The target is a putative pre-16S rRNA nuclease from the Parcubacteria group.

Target sequence: MANILAVDYGEKRVGLAIADENLKIPLILKPIIGKTEKQVLEDIAKICQEKDVKKIVVGLPLSFDFKENPKCQKIRKFAEKIKELVKVEIVFENEVFSTEAAKNIQRSFNKNNSKNKLSRKDLKNHFDSQAAAIILDSYLTRIK

Starting binder sequence: GKSVREILEEYKEEIDKKANTAEDFRDIIKRFLKELGLEGYEDDFKKAIDKIAEAFKKFEKFSPEQQEFAKNQGKQLLFMISLYAN

Backbone model:
């Protein structure tokens, strides 16, 4: 079964999510944290081979006016480097929620709600990949 | 009963078919929260809700691409909220 991998690129954290192309259910993967760009590229290439990835969805943090900022240019350069290492289709999806925005929502939810509903600990490894799952779900919804 | 995923997909359709104003969008989110058992947590998502609702105030003046952008923001928020449901 072929998979679609979503990548939320950041210099310190790279969020990851994966979905079977037929089931279209995003699963949050462990983020890549504290690695060099070369190591990140190698890890992504390994995931693509091991998980039979046919397509990579890369998030672009576009604003409503569709203007690209310098982060978008860094992301496009990163995607070109992935393309050199793996023979998979690369597409871009607009990212509404950055990792920081997702953290702010989670912090508010944890602070304002009962002690037992959600905990930051429960989302520790998945938190840094939440944006990748949002990106992947957004892409899968759009191509229906 | 309906799973969280089934509810999410239904409300994505509500965004696509019915979200044409800020009030439409806010109503859809409020009903979605209630159906997920998150009715009391609207304030935790308020900043995101308000930002997206602002885009819907000008919805009819938007290009088709901008209209799709606003709806996609709404659907991304639905997915984000769904991660907090059990």

All structures and outcomes here are computed predictions of the binding interface, not measurements.

Q: In the binder's fourth helix, F69 rests against the target's S63, F64, F66 and N94, and F79 against its A133, I134 and D137. What does F69->L/F79->L do?

A: It brings a large predicted loss, and the variant cannot be placed reliably on the target. Leucine is hydrophobic but smaller than phenylalanine, so it may underfill one or both sites.

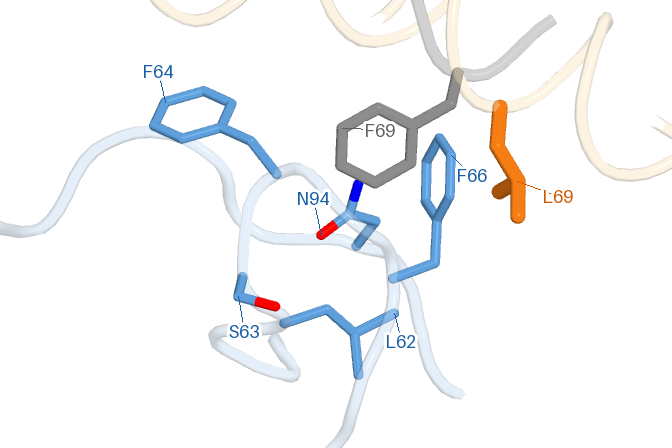
F69->L beside the target's S63, F64, F66 and N94, with the old side chain gray, the new one orange and target residues blue. Dashes in these pictures mark polar contacts in a single prediction; the description keeps to bonds found in a majority of the models.

Q: R5, in the binder's first helix, touches the target's I25 and hydrogen-bonds to its L23 backbone. D44, in the third helix, hydrogen-bonds to the target's S108 and N112 and touches F109. How does R5->D/D44->M fare?

A: The predicted loss is large. D5 has no lasting contact, and the binder's Y41 leaves the target's F109. M44 lies against the target's S108, F109 and N112 but cannot replace aspartate's hydrogen bonds, which may explain part of the cost.

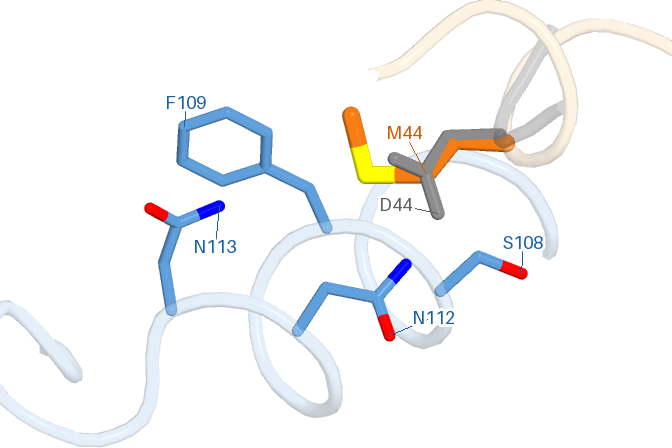
D44->M with the target's S108, F109 and N112.

Q: The binder's loop residue Y41 lies against the target's F109 and N113, and its third-helix A48 against F97. What follows from Y41->D/A48->G?

A: The prediction is essentially unchanged, and the swaps are not kept. D41 only grazes the target's N112, and G48 its F97. The binder's E65 and Q66 pick up contacts with the target's F66 and F64, so the weakened contacts may be dispensable or compensated.

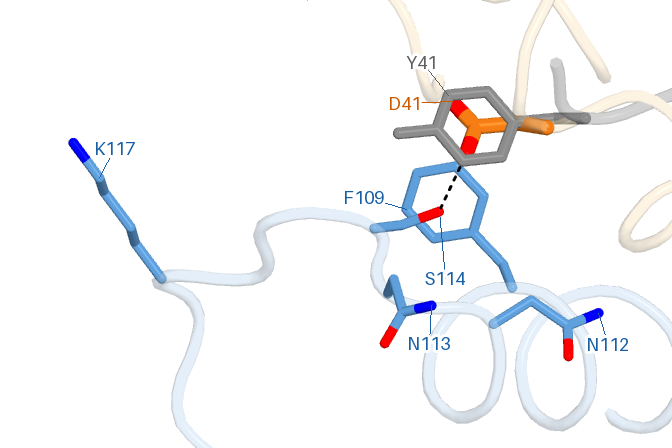
Y41->D near the target's F109, N112 and N113.

Q: The binder's fourth-helix Q76 sits among the target's V96, F97 and I134, hydrogen-bonding to S138 and the backbones of N94 and V96. The binder's F79 covers the target's A133, I134 and D137. What about Q76->F/F79->M?

A: A large predicted loss follows, with no dependable binding arrangement. Phenylalanine cannot supply glutamine's hydrogen bonds, a plausible cause, though removing the ring at 79 may also matter.

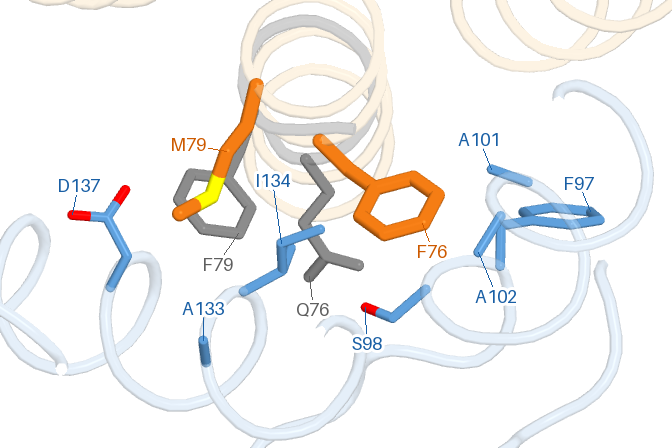
Q76->F/F79->M near the target's F97, A133, I134 and D137.

Q: The binder's fourth-helix L77 touches the target's F97, while its F79 meets the target's A133, I134 and D137. How does L77->R/F79->W compare?

A: It suffers a large predicted loss, and its position on the target is uncertain. Arginine brings charge to a hydrophobic contact and tryptophan may be too bulky; either could be responsible.

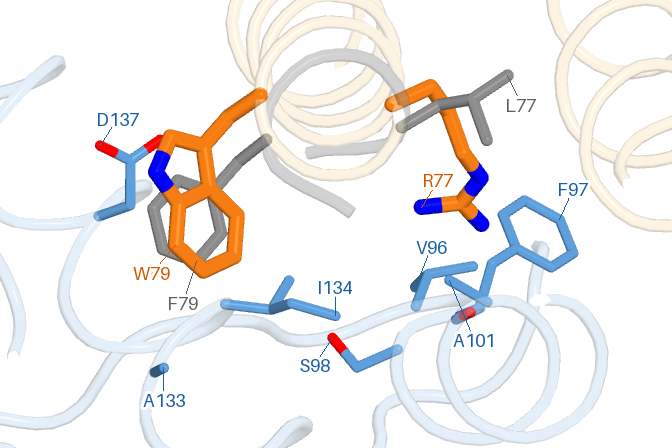
L77->R/F79->W near the target's F97, A133, I134 and D137.

Q: The binder's F79 lies on the target's A133, I134 and D137, while its last residue, N86, has no regular partner. What comes of F79->Y/N86->S?

A: This is a predicted gain, and both swaps are carried forward. Y79 preserves the ring's contacts, S86 brushes the target's S119, and the binder's D44 fits against the target's N112. A hydroxyl may suit this partly polar site, but the contacts do not clearly explain the gain.

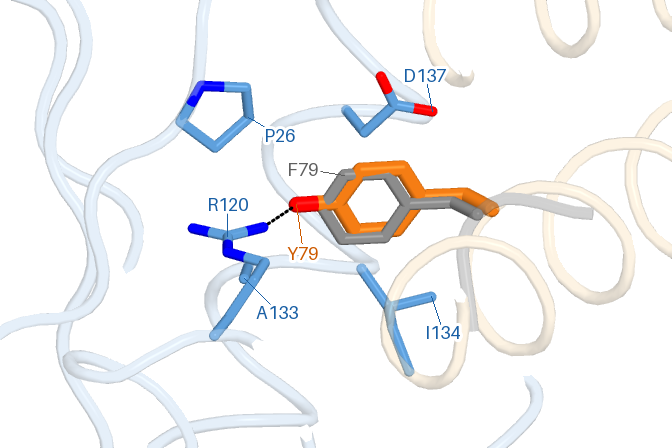
F79->Y with the target's R120, A133, I134 and D137.

Q: In the best design so far, Y79 meets the target's A133, I134 and D137, and Y84, also in the fourth helix, meets its F109 and L118. What does Y79->R/Y84->R do?

A: The outcome is a large predicted loss, without a trustworthy model of the complex. Arginine could in principle pair with the target's D137, but flexible, charged chains probably replace these rings poorly on largely hydrophobic surfaces.

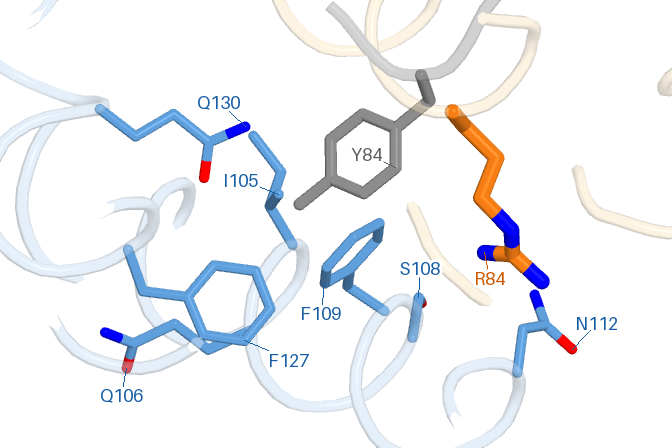
Y84->R near the target's I105, Q106 and F109.

Q: The binder's third-helix I52 just reaches the target's F97, and its F69 contacts the target's S63, F64, F66 and N94. How does I52->T/F69->M fare?

A: It gives a predicted gain and becomes the best design so far. T52 remains marginal, while M69 keeps the target's S63, F64 and F66 but gives up N94. The binder's F62 now touches the target's F64, and its Q66 hydrogen-bonds to that residue's backbone. Flexible methionine may let this loop settle better, though neither swap is tested alone.

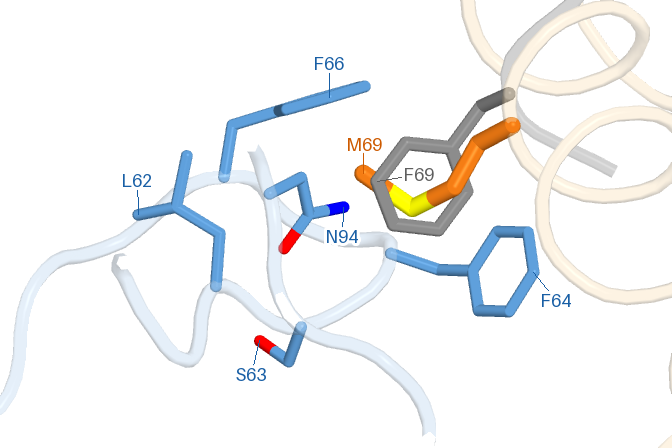
F69->M with the target's S63, F64, F66 and N94.

Q: The binder's first-helix E9 forms a salt bridge with the target's K144 but sits near its like-charged D137. The binder's fourth-helix L83 touches the target's Q130. What is the effect of E9->D/L83->W?

A: The variant shows a large predicted loss. D9 keeps the salt bridge, and W83 reaches the target's I28, Q130 and A133, but the binder's R5, D44 and F62 each lose a contact. The bulky ring may shift the binder, making its extra contacts costly.

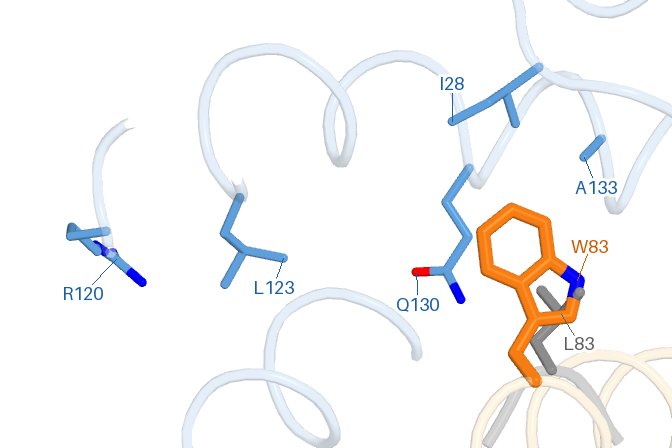
L83->W with the target's I28, Q130 and A133.

Q: The binder's first-helix K12 forms a salt bridge with the target's D137 and a hydrogen bond with T141. The binder's L77 rests on the target's F97. What happens with K12->Q/L77->R?

A: No reliable placement emerges, and the predicted loss is large. Neutral glutamine cannot keep the salt bridge. R77 also features in an earlier large loss, however, so the lysine's importance remains uncertain.

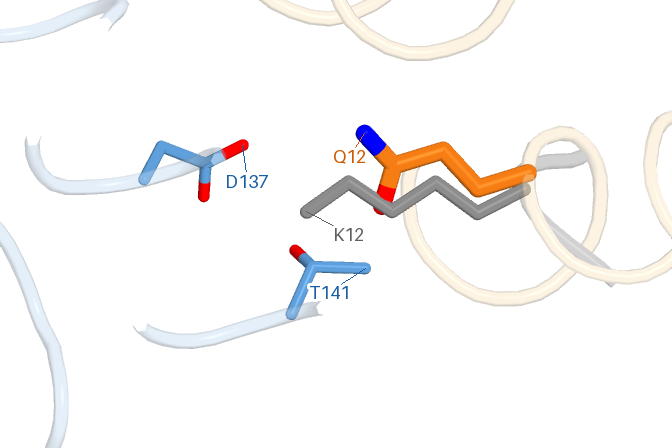
K12->Q with the target's D137 and T141, the variant laid onto the earlier design's pose.

Q: The binder's R5 contacts the target's I25 and L23 backbone, and its L83 touches the target's Q130. Where does R5->Q/L83->M lead?

A: It leads to a predicted gain, and both swaps stay. Q5 has no persistent partner, but M83 nestles among the target's I28, R120, L123 and Q130, with a backbone-to-backbone hydrogen bond to R120. The binder's Y79 also hydrogen-bonds to that arginine, and its Y84 meets the target's Q106. Slender methionine probably fits this site well enough to outweigh the contacts surrendered at 5.

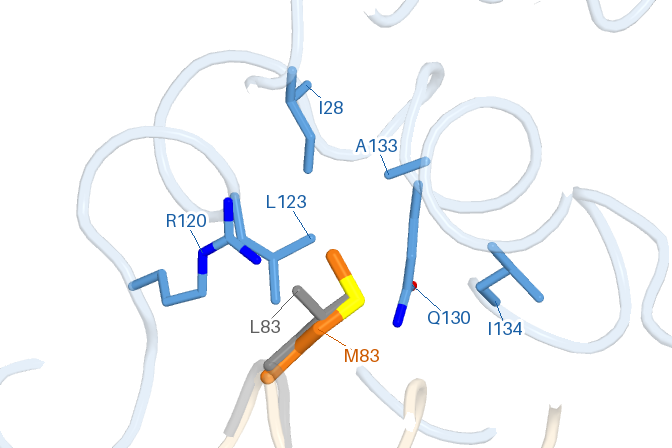
L83->M with the target's I28, R120, L123 and Q130.

Q: The binder's Y41 touches the target's F109, N113 and L118. Its Y79 covers the target's A133, I134 and D137 and hydrogen-bonds to R120. What does Y41->M/Y79->E do?

A: The predicted loss is large, and the binding arrangement becomes uncertain. Position 41 tolerated a swap earlier, so suspicion falls on E79, which removes the ring and puts negative charge near the target's D137.

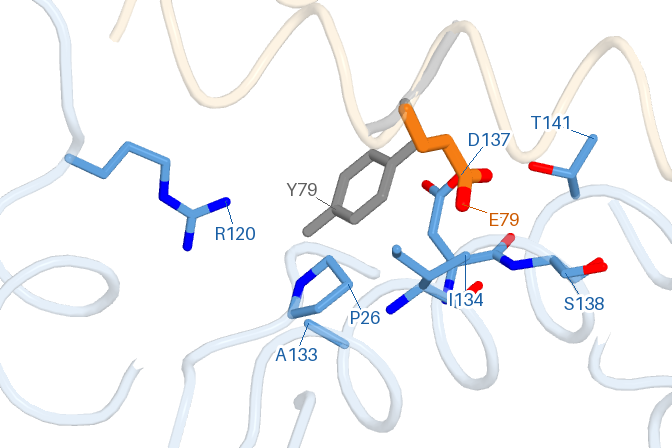
Y79->E near the target's R120, I134 and D137, the variant laid onto the earlier design's pose.

Q: The binder's loop residue L38 touches the target's F109, and its M83 sits among the target's I28, R120, L123 and Q130. How does L38->F/M83->R compare?

A: It incurs a large predicted loss. F38 still meets the target's F109, but R83 retains only I28, and the binder's Y79 loses its hydrogen bond. Positive charge beside the target's R120 is a likely problem.

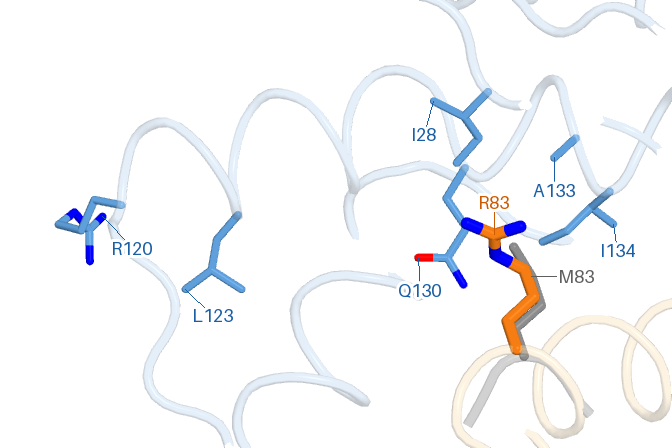
M83->R near the target's I28, R120, L123 and Q130.

Q: The binder's fourth-helix N72 lies against the target's R142, and its Y79 hydrogen-bonds to the target's R120 while covering A133, I134 and D137. What about N72->D/Y79->F?

A: A large predicted loss results. D72 gains a salt bridge with the target's R142, and F79 keeps the ring contacts and adds P26. But the hydroxyl's bond is gone, and the binder's M83 parts from the target's I28 and R120. The hydroxyl may help organize this corner, though D72 could share the blame.

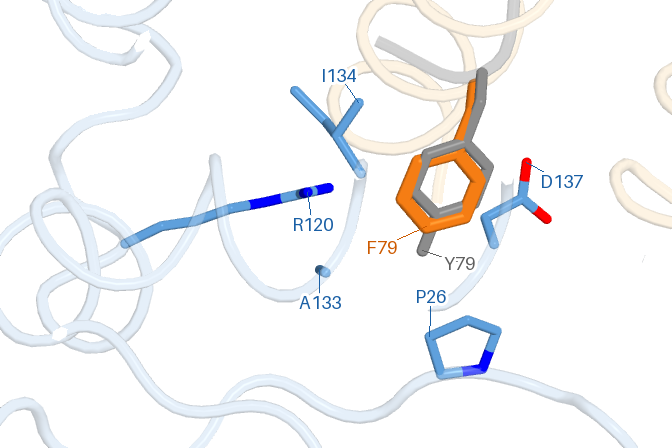
Y79->F with the target's P26, R120, A133, I134 and D137.

Q: The binder's fourth-helix Q66 hydrogen-bonds to the target's F64 backbone, and its M69 lies across the target's S63, F64 and F66. What follows from Q66->V/M69->S?

A: The pair produces a large predicted loss. V66 has no stable contact, S69 only skims the target's F66, and the binder's F62 and A70 leave the target's F64, although its Q73 moves in. These shorter side chains probably leave the aromatic loop poorly covered.

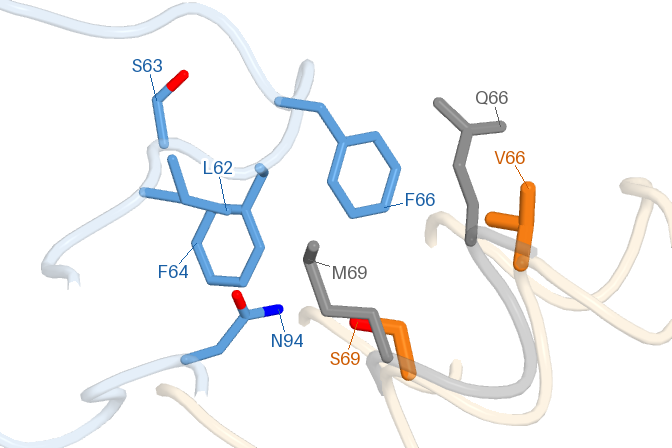
Q66->V/M69->S near the target's S63, F64 and F66.

Q: The binder's M69 meets the target's S63, F64 and F66, and its M83 meets the target's I28, R120, L123 and Q130. How does M69->G/M83->W fare?

A: The prediction is a large loss. G69 scarcely reaches the target's V96, while W83 touches I28 and H126 without the backbone bond to R120. Glycine likely leaves a gap and may loosen the helix, and tryptophan again seems too large.

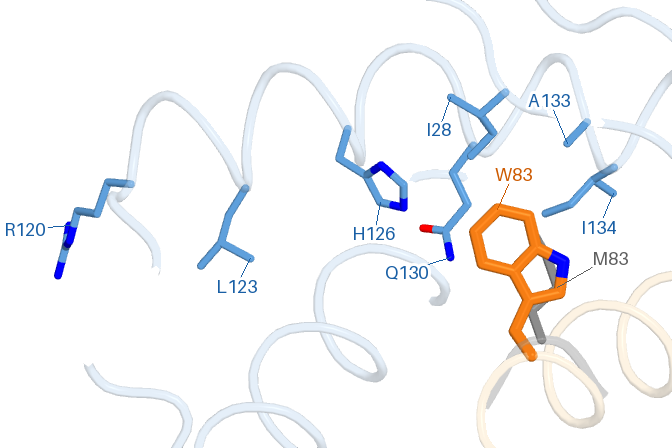
M83->W near the target's I28, R120, L123 and H126.

Q: The binder's A48 rests on the target's F97, and its M83 occupies the site by the target's I28, R120, L123 and Q130. What does A48->G/M83->K do?

A: It causes a large predicted loss. G48 lightly touches the target's F97 and I105, K83 holds no consistent contact, and the binder's Y79 loses its bond to the target's R120. Since G48 was tolerated in an earlier variant, lysine's charge is the likelier cause.

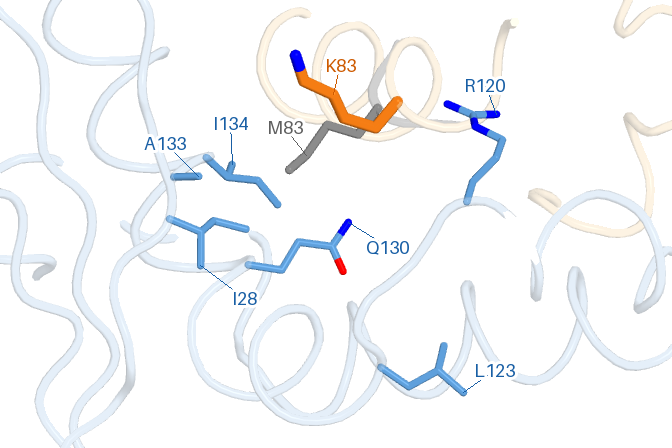
M83->K near the target's I28, R120, L123 and Q130.

The best design overall carries R5->Q/I52->T/F69->M/F79->Y/L83->M/N86->S. It shows a large predicted gain over the start, with a confidently modelled interface.

Final binder sequence: GKSVQEILEEYKEEIDKKANTAEDFRDIIKRFLKELGLEGYEDDFKKAIDKTAEAFKKFEKFSPEQQEMAKNQGKQLLYMISMYAS

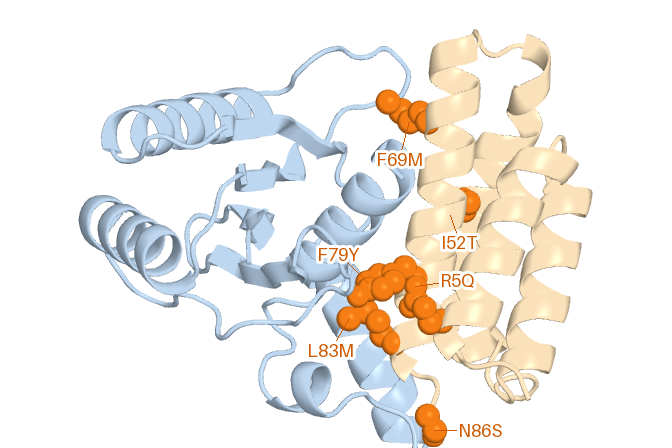
The final complex, with the target pale blue, the binder pale orange and side chains that differ from the start as orange spheres.

The predictions favor a binder whose fourth helix carries most of the interface, although paired swaps leave each position's share uncertain. They favor methionine at 69 against the target's F64 and F66, tyrosine at 79 spanning its A133, I134 and D137 and bonding to R120, and methionine at 83 between its I28, R120, L123 and Q130. The binder's L77, M80 and Y84 supply hydrophobic cover for the target's F97, I105, I134 and F109, with M80 untested.

The favored design also keeps polar side chains where the target offers partners: Q76 for the target's S138 and its N94 and V96 backbones, Q66 for its F64 backbone, D44 for its S108 and N112, and K12 for its D137 and T141. Binder positions 5, 41 and 48 appear more forgiving. The predictions disfavor tiny residues at 69, charge at 77, 79 or 84, loss of the tyrosine at 79, and tryptophan or positive charge at 83.